A phenylalanine on a β-strand, with arginines, isoleucines and a tyrosine nearby, marks the binding site on this outer membrane lipoprotein-sorting protein from Spirosomataceae. The binder is a 68-residue miniprotein that lays two helices against the site. All structures and binding effects described here are computed, and none has been measured.

The target sequence is: MKQLLVTFFLAAVVSTGLYAQTSDAKADSVFLKYYTATGGKALWDSVQTYTLKQAYRAGTANDFDLDIKASVPSQAMVKVRTILKRDFIYGIKATDGWLKIPIGSRDKVTQYQTSNLSDKERENMRRELTDILIPFDDYTTKGYIATVVGTEQINGATATQVELEGKGVKYNLYFDAKTGLLLREKLTLATGEIQTRDHTKYEKSKYGLSYPSETTYVSSIDKKPMKVTTVTDFNVKFAEDPFVK

The starting binder is: DSDDEVEEDIAFLKAALQFFKERGDKKDAKRFLRNMIEQYENDDDPDDDDTRQILKFLRDMLAEVESQ

In the starting model, the binder's first helix sets F12 and A16 against that phenylalanine, target F88, while binder F19 and F20 cover target Y90, L99 and I101. Salt bridges flank this patch at target R86, R106 and E121. The second helix runs past target I103, T110 and Q113. Each mutant is made from, and compared with, the best design so far, called the incumbent. Edits always refer to the binder.

R31Y, in the second helix, leaves predicted affinity about the same. The arginine rests against target Q113 and hydrogen bonds to the backbone of target T114. Tyrosine keeps only the packing, which suggests that the hydrogen bond is dispensable. The starting design remains the incumbent.

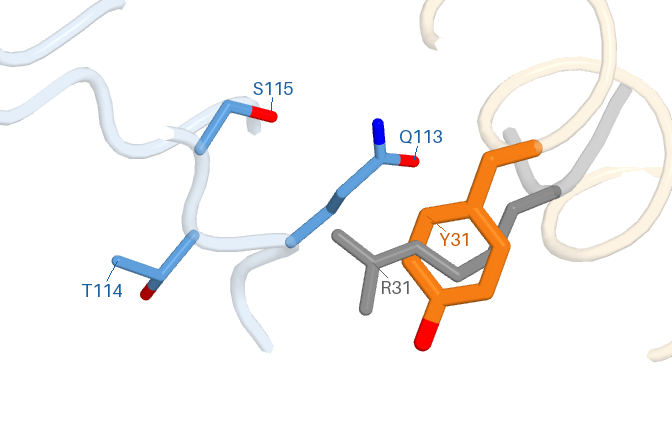
R31Y is shown with target Q113, T114 and S115, with the old side chain in gray, the new one in orange and target residues in blue. Only one of the repeated predictions is pictured each time, with dashes for its possible hydrogen bonds; the description keeps to bonds found in a majority of the models.

F32Y, one position along, is predicted to bind about as tightly as the incumbent. Both rings lie on target I101 and I103, and the residue's backbone bonds to target Q113 either way. Tyrosine adds some packing against Q113 to no evident benefit, so phenylalanine stays.

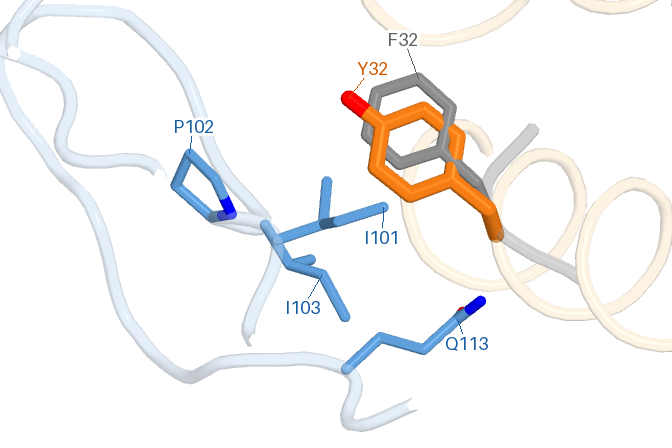
F32Y is shown with target I101, P102, I103 and Q113.

E5K reverses a charge early in the first helix, with little effect on predicted binding. Glutamate pairs with target R106, whereas lysine pairs with the adjacent D107, so one salt bridge may simply replace another. Elsewhere, binder Q39 loses touch with target T110. The edit is not kept.

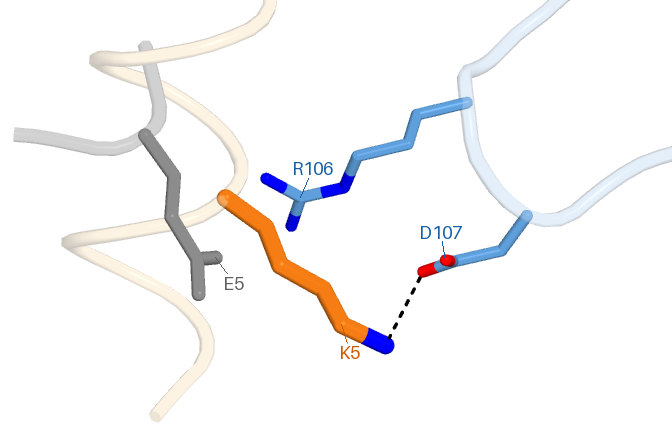
E5K is shown with target R106 and D107.

A16V and F20N, made together in the first helix, are predicted to impair binding. The original residues touch target F88 and I101, respectively, but the mutant cannot be placed reliably on the target. Valine may crowd a tight space, or polar asparagine may be a poor partner for isoleucine. The two effects cannot be separated, and both edits are dropped.

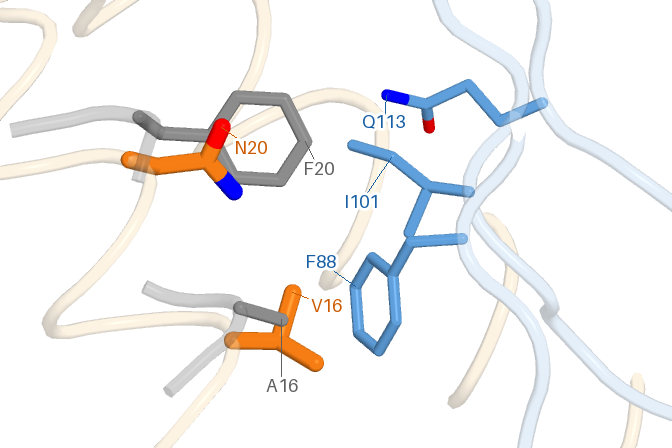
A16V and F20N are shown with target F88, I101 and Q113.

F20K with Q39S changes both helices, and the mutant is expected to be a weaker binder. Its modelled position is again too uncertain to yield contacts. Lysine puts a charge where a ring covered target I101, and serine may be too short to reach target T110 as glutamine did. Either could be responsible, and the incumbent stands.

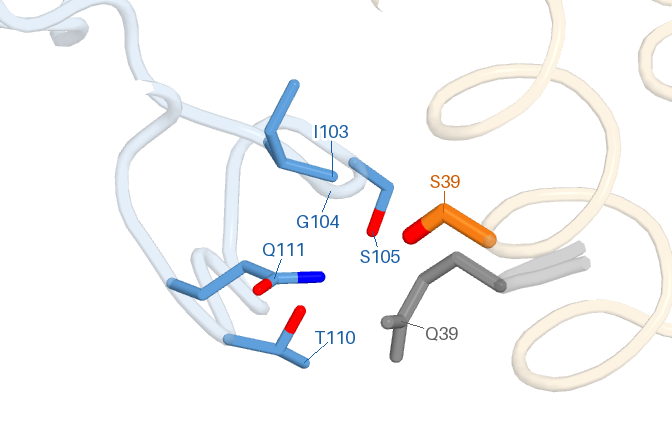
Q39S is shown with target I103, G104, S105, T110 and Q111.

Q39F, in the second helix, is predicted to bind more tightly. Glutamine touches and hydrogen bonds to target T110, whereas phenylalanine spreads over G104, S105, K108 and T110. These are not typical hydrophobic partners, but glycine leaves the backbone accessible, and lysine and threonine offer nonpolar carbon surfaces. Covering them apparently outweighs the lost hydrogen bond. This mutant becomes the incumbent.

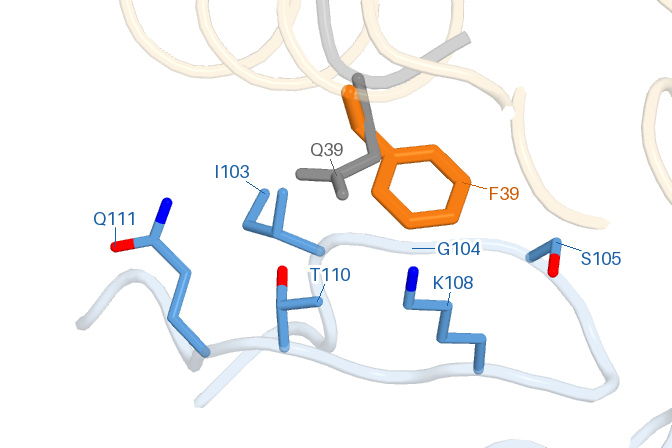
Q39F is shown with target I103, G104, S105, K108, T110 and Q111.

With F39I and Y40H together, predicted affinity is lower. Isoleucine reaches target I103 and G104 but gives up S105, K108 and T110. Histidine makes no lasting contact where tyrosine had grazed target G104 and S105. The smaller footprint is a plausible cause, although neither edit is tested alone. Binder F39 and Y40 stay.

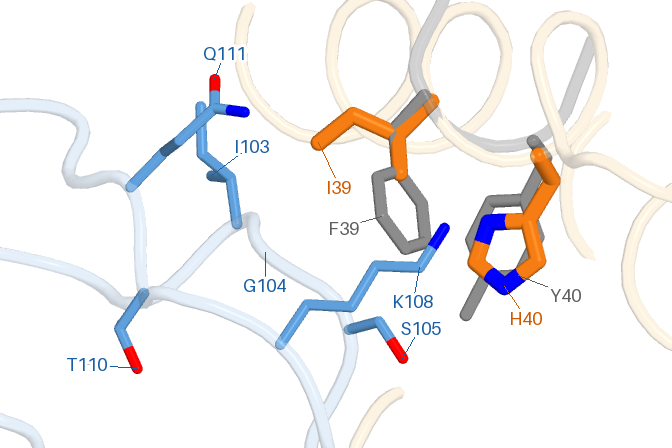
F39I and Y40H are shown with target I103, G104, S105, K108, T110 and Q111.

F32W enlarges a ring in the second helix and leaves predicted binding essentially unchanged. Tryptophan keeps target I101, leans on Q113 and gains a hydrogen bond to the backbone of P102, but loses the packing on I103. The position seems to accept any of the aromatic residues tried, and phenylalanine is retained.

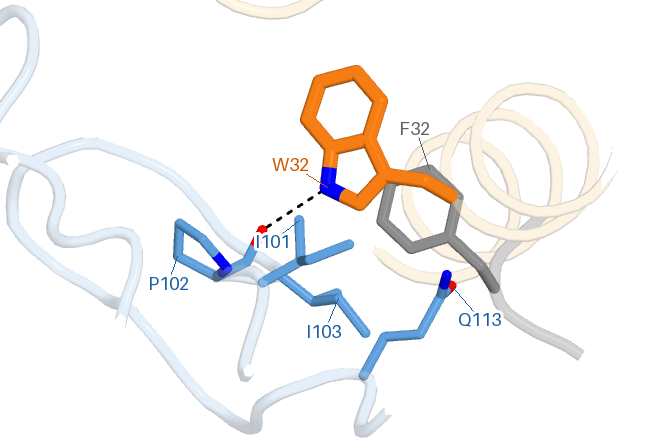
F32W is shown with target I101, P102, I103 and Q113.

M36Q, a helical turn further on, is expected to bind about as well as the incumbent. Methionine lies against target I103 and G104. Glutamine, of similar length, still reaches I103 and hydrogen bonds to the G104 backbone, which may offset its greater polarity. It is not adopted.

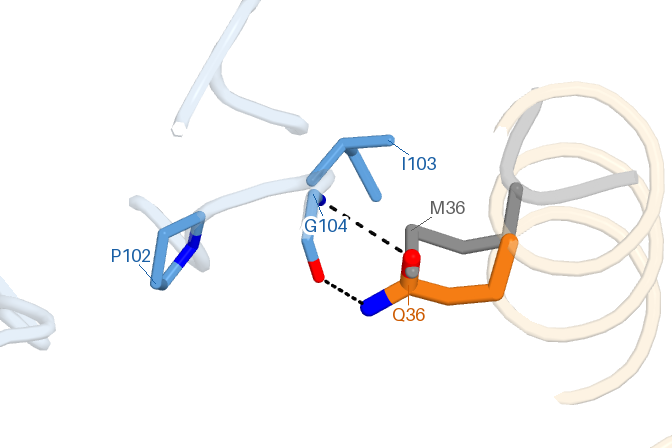
M36Q is shown with target P102, I103 and G104.

M36G is predicted to bind more weakly. Without a side chain, the position loses its hold on target I103 and G104, and glycine also tends to destabilize helices. Taken with the glutamine result, this suggests that reach or helix stability matters more here than strict hydrophobicity. Methionine stays.

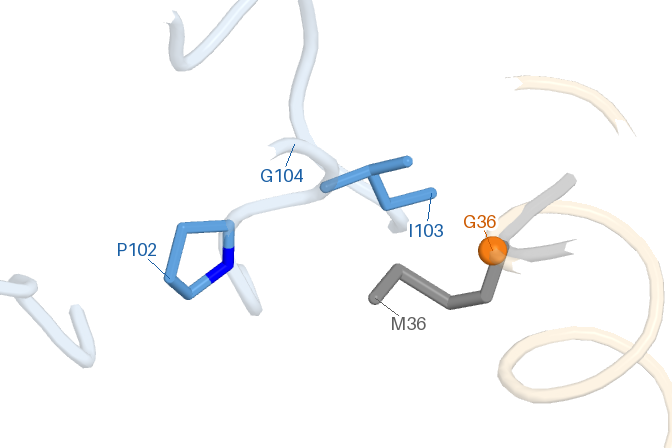
M36G is shown with target P102, I103 and G104.

F20L and R31K, one in each helix, are together predicted to improve binding. Leucine takes over the ring's contact with target I101. Lysine still rests on target Q113 but lacks arginine's bond to the T114 backbone. Binder R23 also gains packing against target L99, perhaps because the interface settles differently around the smaller leucine. Neither edit can be credited alone, and both pass into the new incumbent.

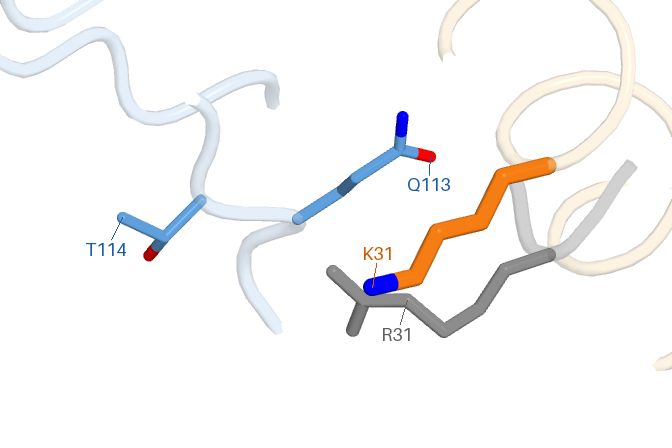
R31K is shown with target Q113 and T114.

L13I, in the first helix, makes no appreciable difference to predicted affinity. Neither isomer touches the target consistently, so the interface has little opportunity to distinguish them. Leucine is kept.

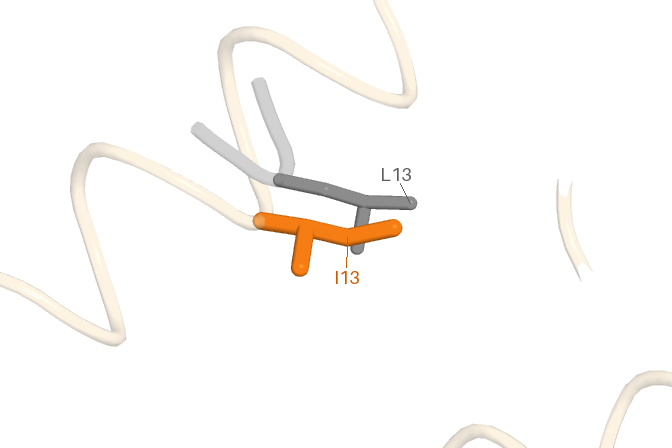
L13I is shown, with no target residue near enough to draw.

D3E, near the binder's amino terminus, also leaves predicted binding much as it was. The edit preserves the charge and lengthens a side chain that remains clear of the target. The incumbent is unchanged.

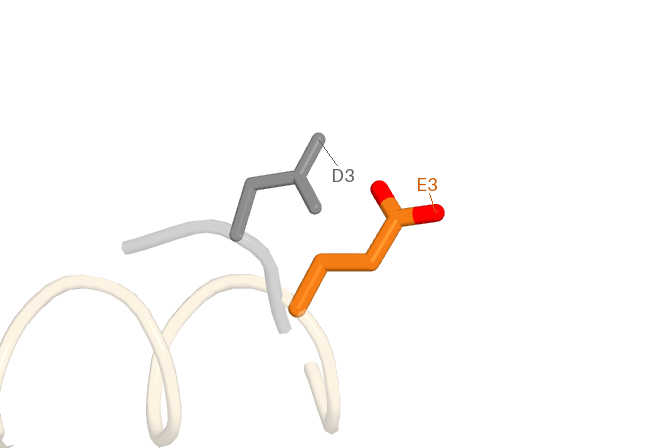
D3E is shown, with no target residue within drawing range.

Y40F removes a hydroxyl from the second helix, and predicted affinity is about the same. Tyrosine only brushes target G104 and S105, while phenylalanine settles against S105. This peripheral contact seems to add little, and tyrosine stays.

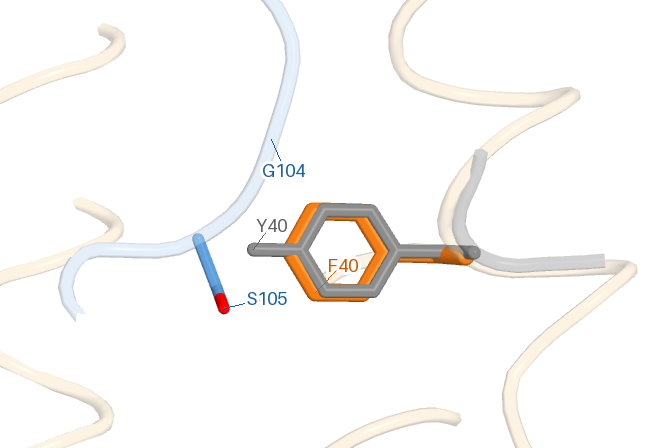
Y40F is shown with target G104 and S105.

K31F is expected to be a weaker binder. Both side chains pack against target Q113, so the contacts do not explain the loss. Nor is there a simple rule against rings here, since tyrosine matched arginine in the starting design. Lysine is retained.

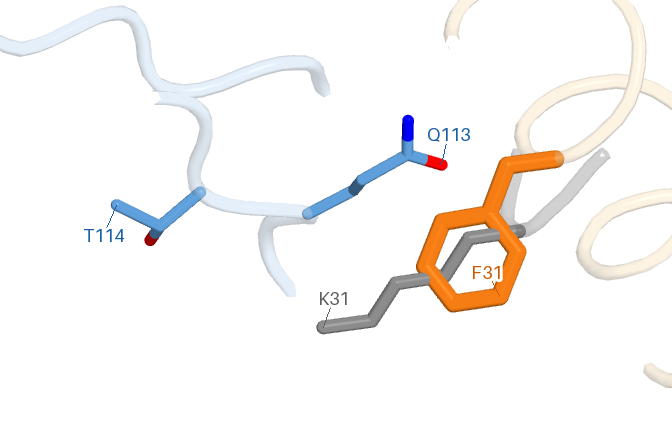
K31F is shown with target Q113 and T114.

N35A, in the middle of the second helix, is predicted to impair binding. In the incumbent, asparagine packs on target I103 and hydrogen bonds to target Q113. Alanine preserves the packing but has no group to pair with the glutamine amide, so the missing hydrogen bond is the likely cause. Asparagine stays.

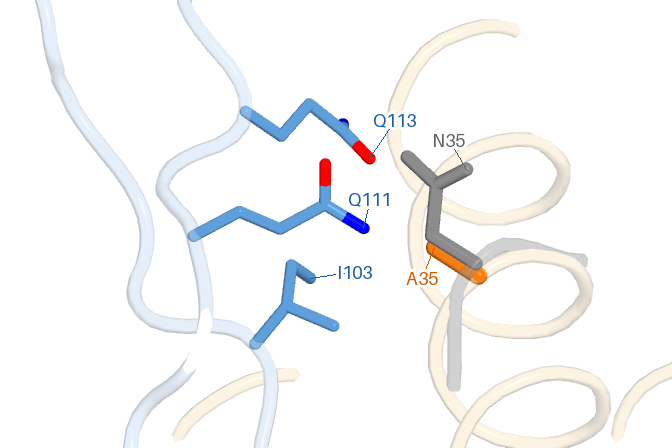
N35A is shown with target I103, Q111 and Q113.

For A15Y, in the first helix, predicted affinity is higher. Alanine makes no stable contact, whereas tyrosine reaches target I83 and F88 and hydrogen bonds to target R81. A nonpolar ring with a polar tip appears well suited to a hydrophobic patch bordered by arginine. Elsewhere, binder A16 loses its contact with F88, and binder D9 gains a hydrogen bond to the backbone of target R106. This mutant becomes the incumbent.

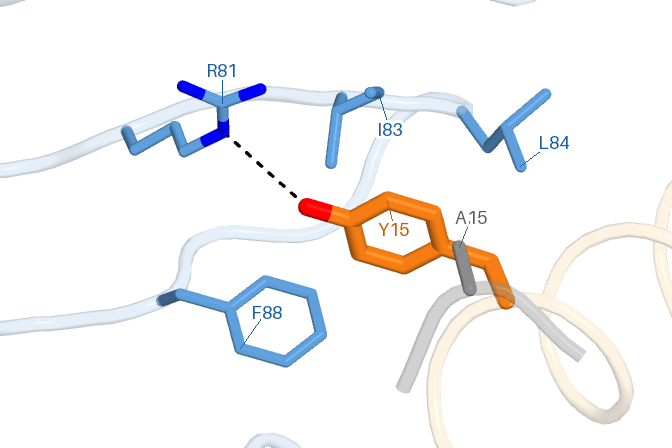
A15Y is shown with target R81, I83, L84 and F88.

D43A, in the loop after the second helix, is predicted to neither improve nor impair binding noticeably. Neither residue engages the target, and removing this charge has no evident consequence. The edit is not kept.

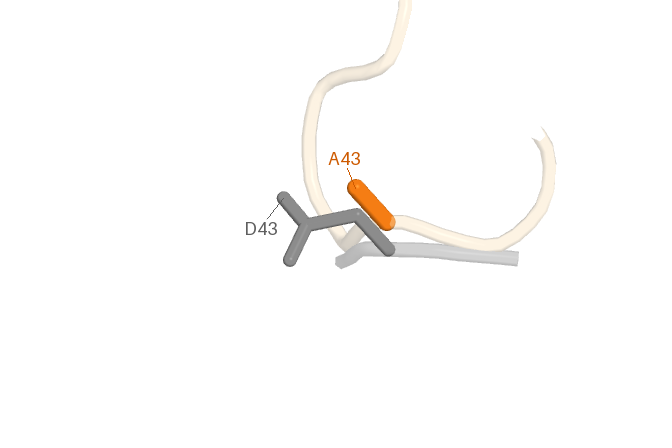
D43A is shown, with no target residue close enough to include.

The best design overall carries A15Y, F20L, R31K and Q39F. It is predicted to bind far more tightly than the starting design, and its interface is modelled with confidence.

Its sequence is: DSDDEVEEDIAFLKYALQFLKERGDKKDAKKFLRNMIEFYENDDDPDDDDTRQILKFLRDMLAEVESQ

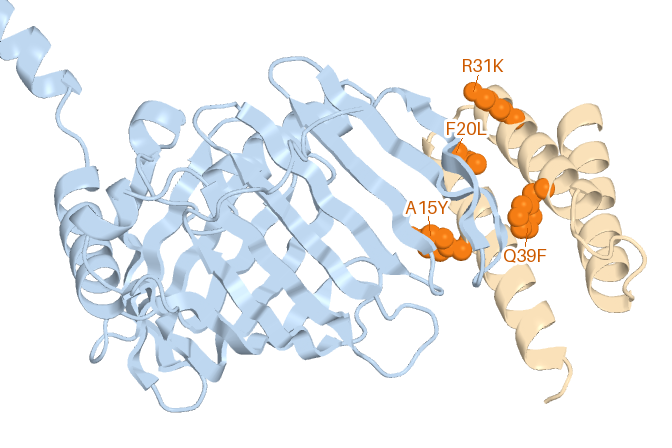
The final complex is shown with the target in pale blue, the binder in pale orange and the side chains that differ from the start as orange spheres.

For this target, the predictions favor a hydrophobic contact surface with aromatic rings extending its edges. On the binder's first helix, F12 and F19 cover the region around target F88, Y90 and L99, although neither was varied. Tyrosine at binder position 15 extends that coverage to target I83 and R81, and a nonpolar residue at 20, leucine in the best design, meets target I101. Binder E8, D9 and R23, also unvaried, supply salt bridges to target R106, R86 and E121.

On the second helix, the predictions favor lysine over phenylalanine at 31, and they accept any of the tested aromatic residues at 32. They favor asparagine at 35 to bond with target Q113, a long side chain at 36 to reach target I103, and phenylalanine at 39 to cover the surface from target G104 to T110. They argue against trimming 35 to alanine or 36 to glycine. Polar or charged residues at 20, and smaller residues at 39, also warrant caution, though that evidence comes only from paired edits. The substitutions tried at binder positions 3, 13 and 43, which lie clear of the target, offer no predicted gain.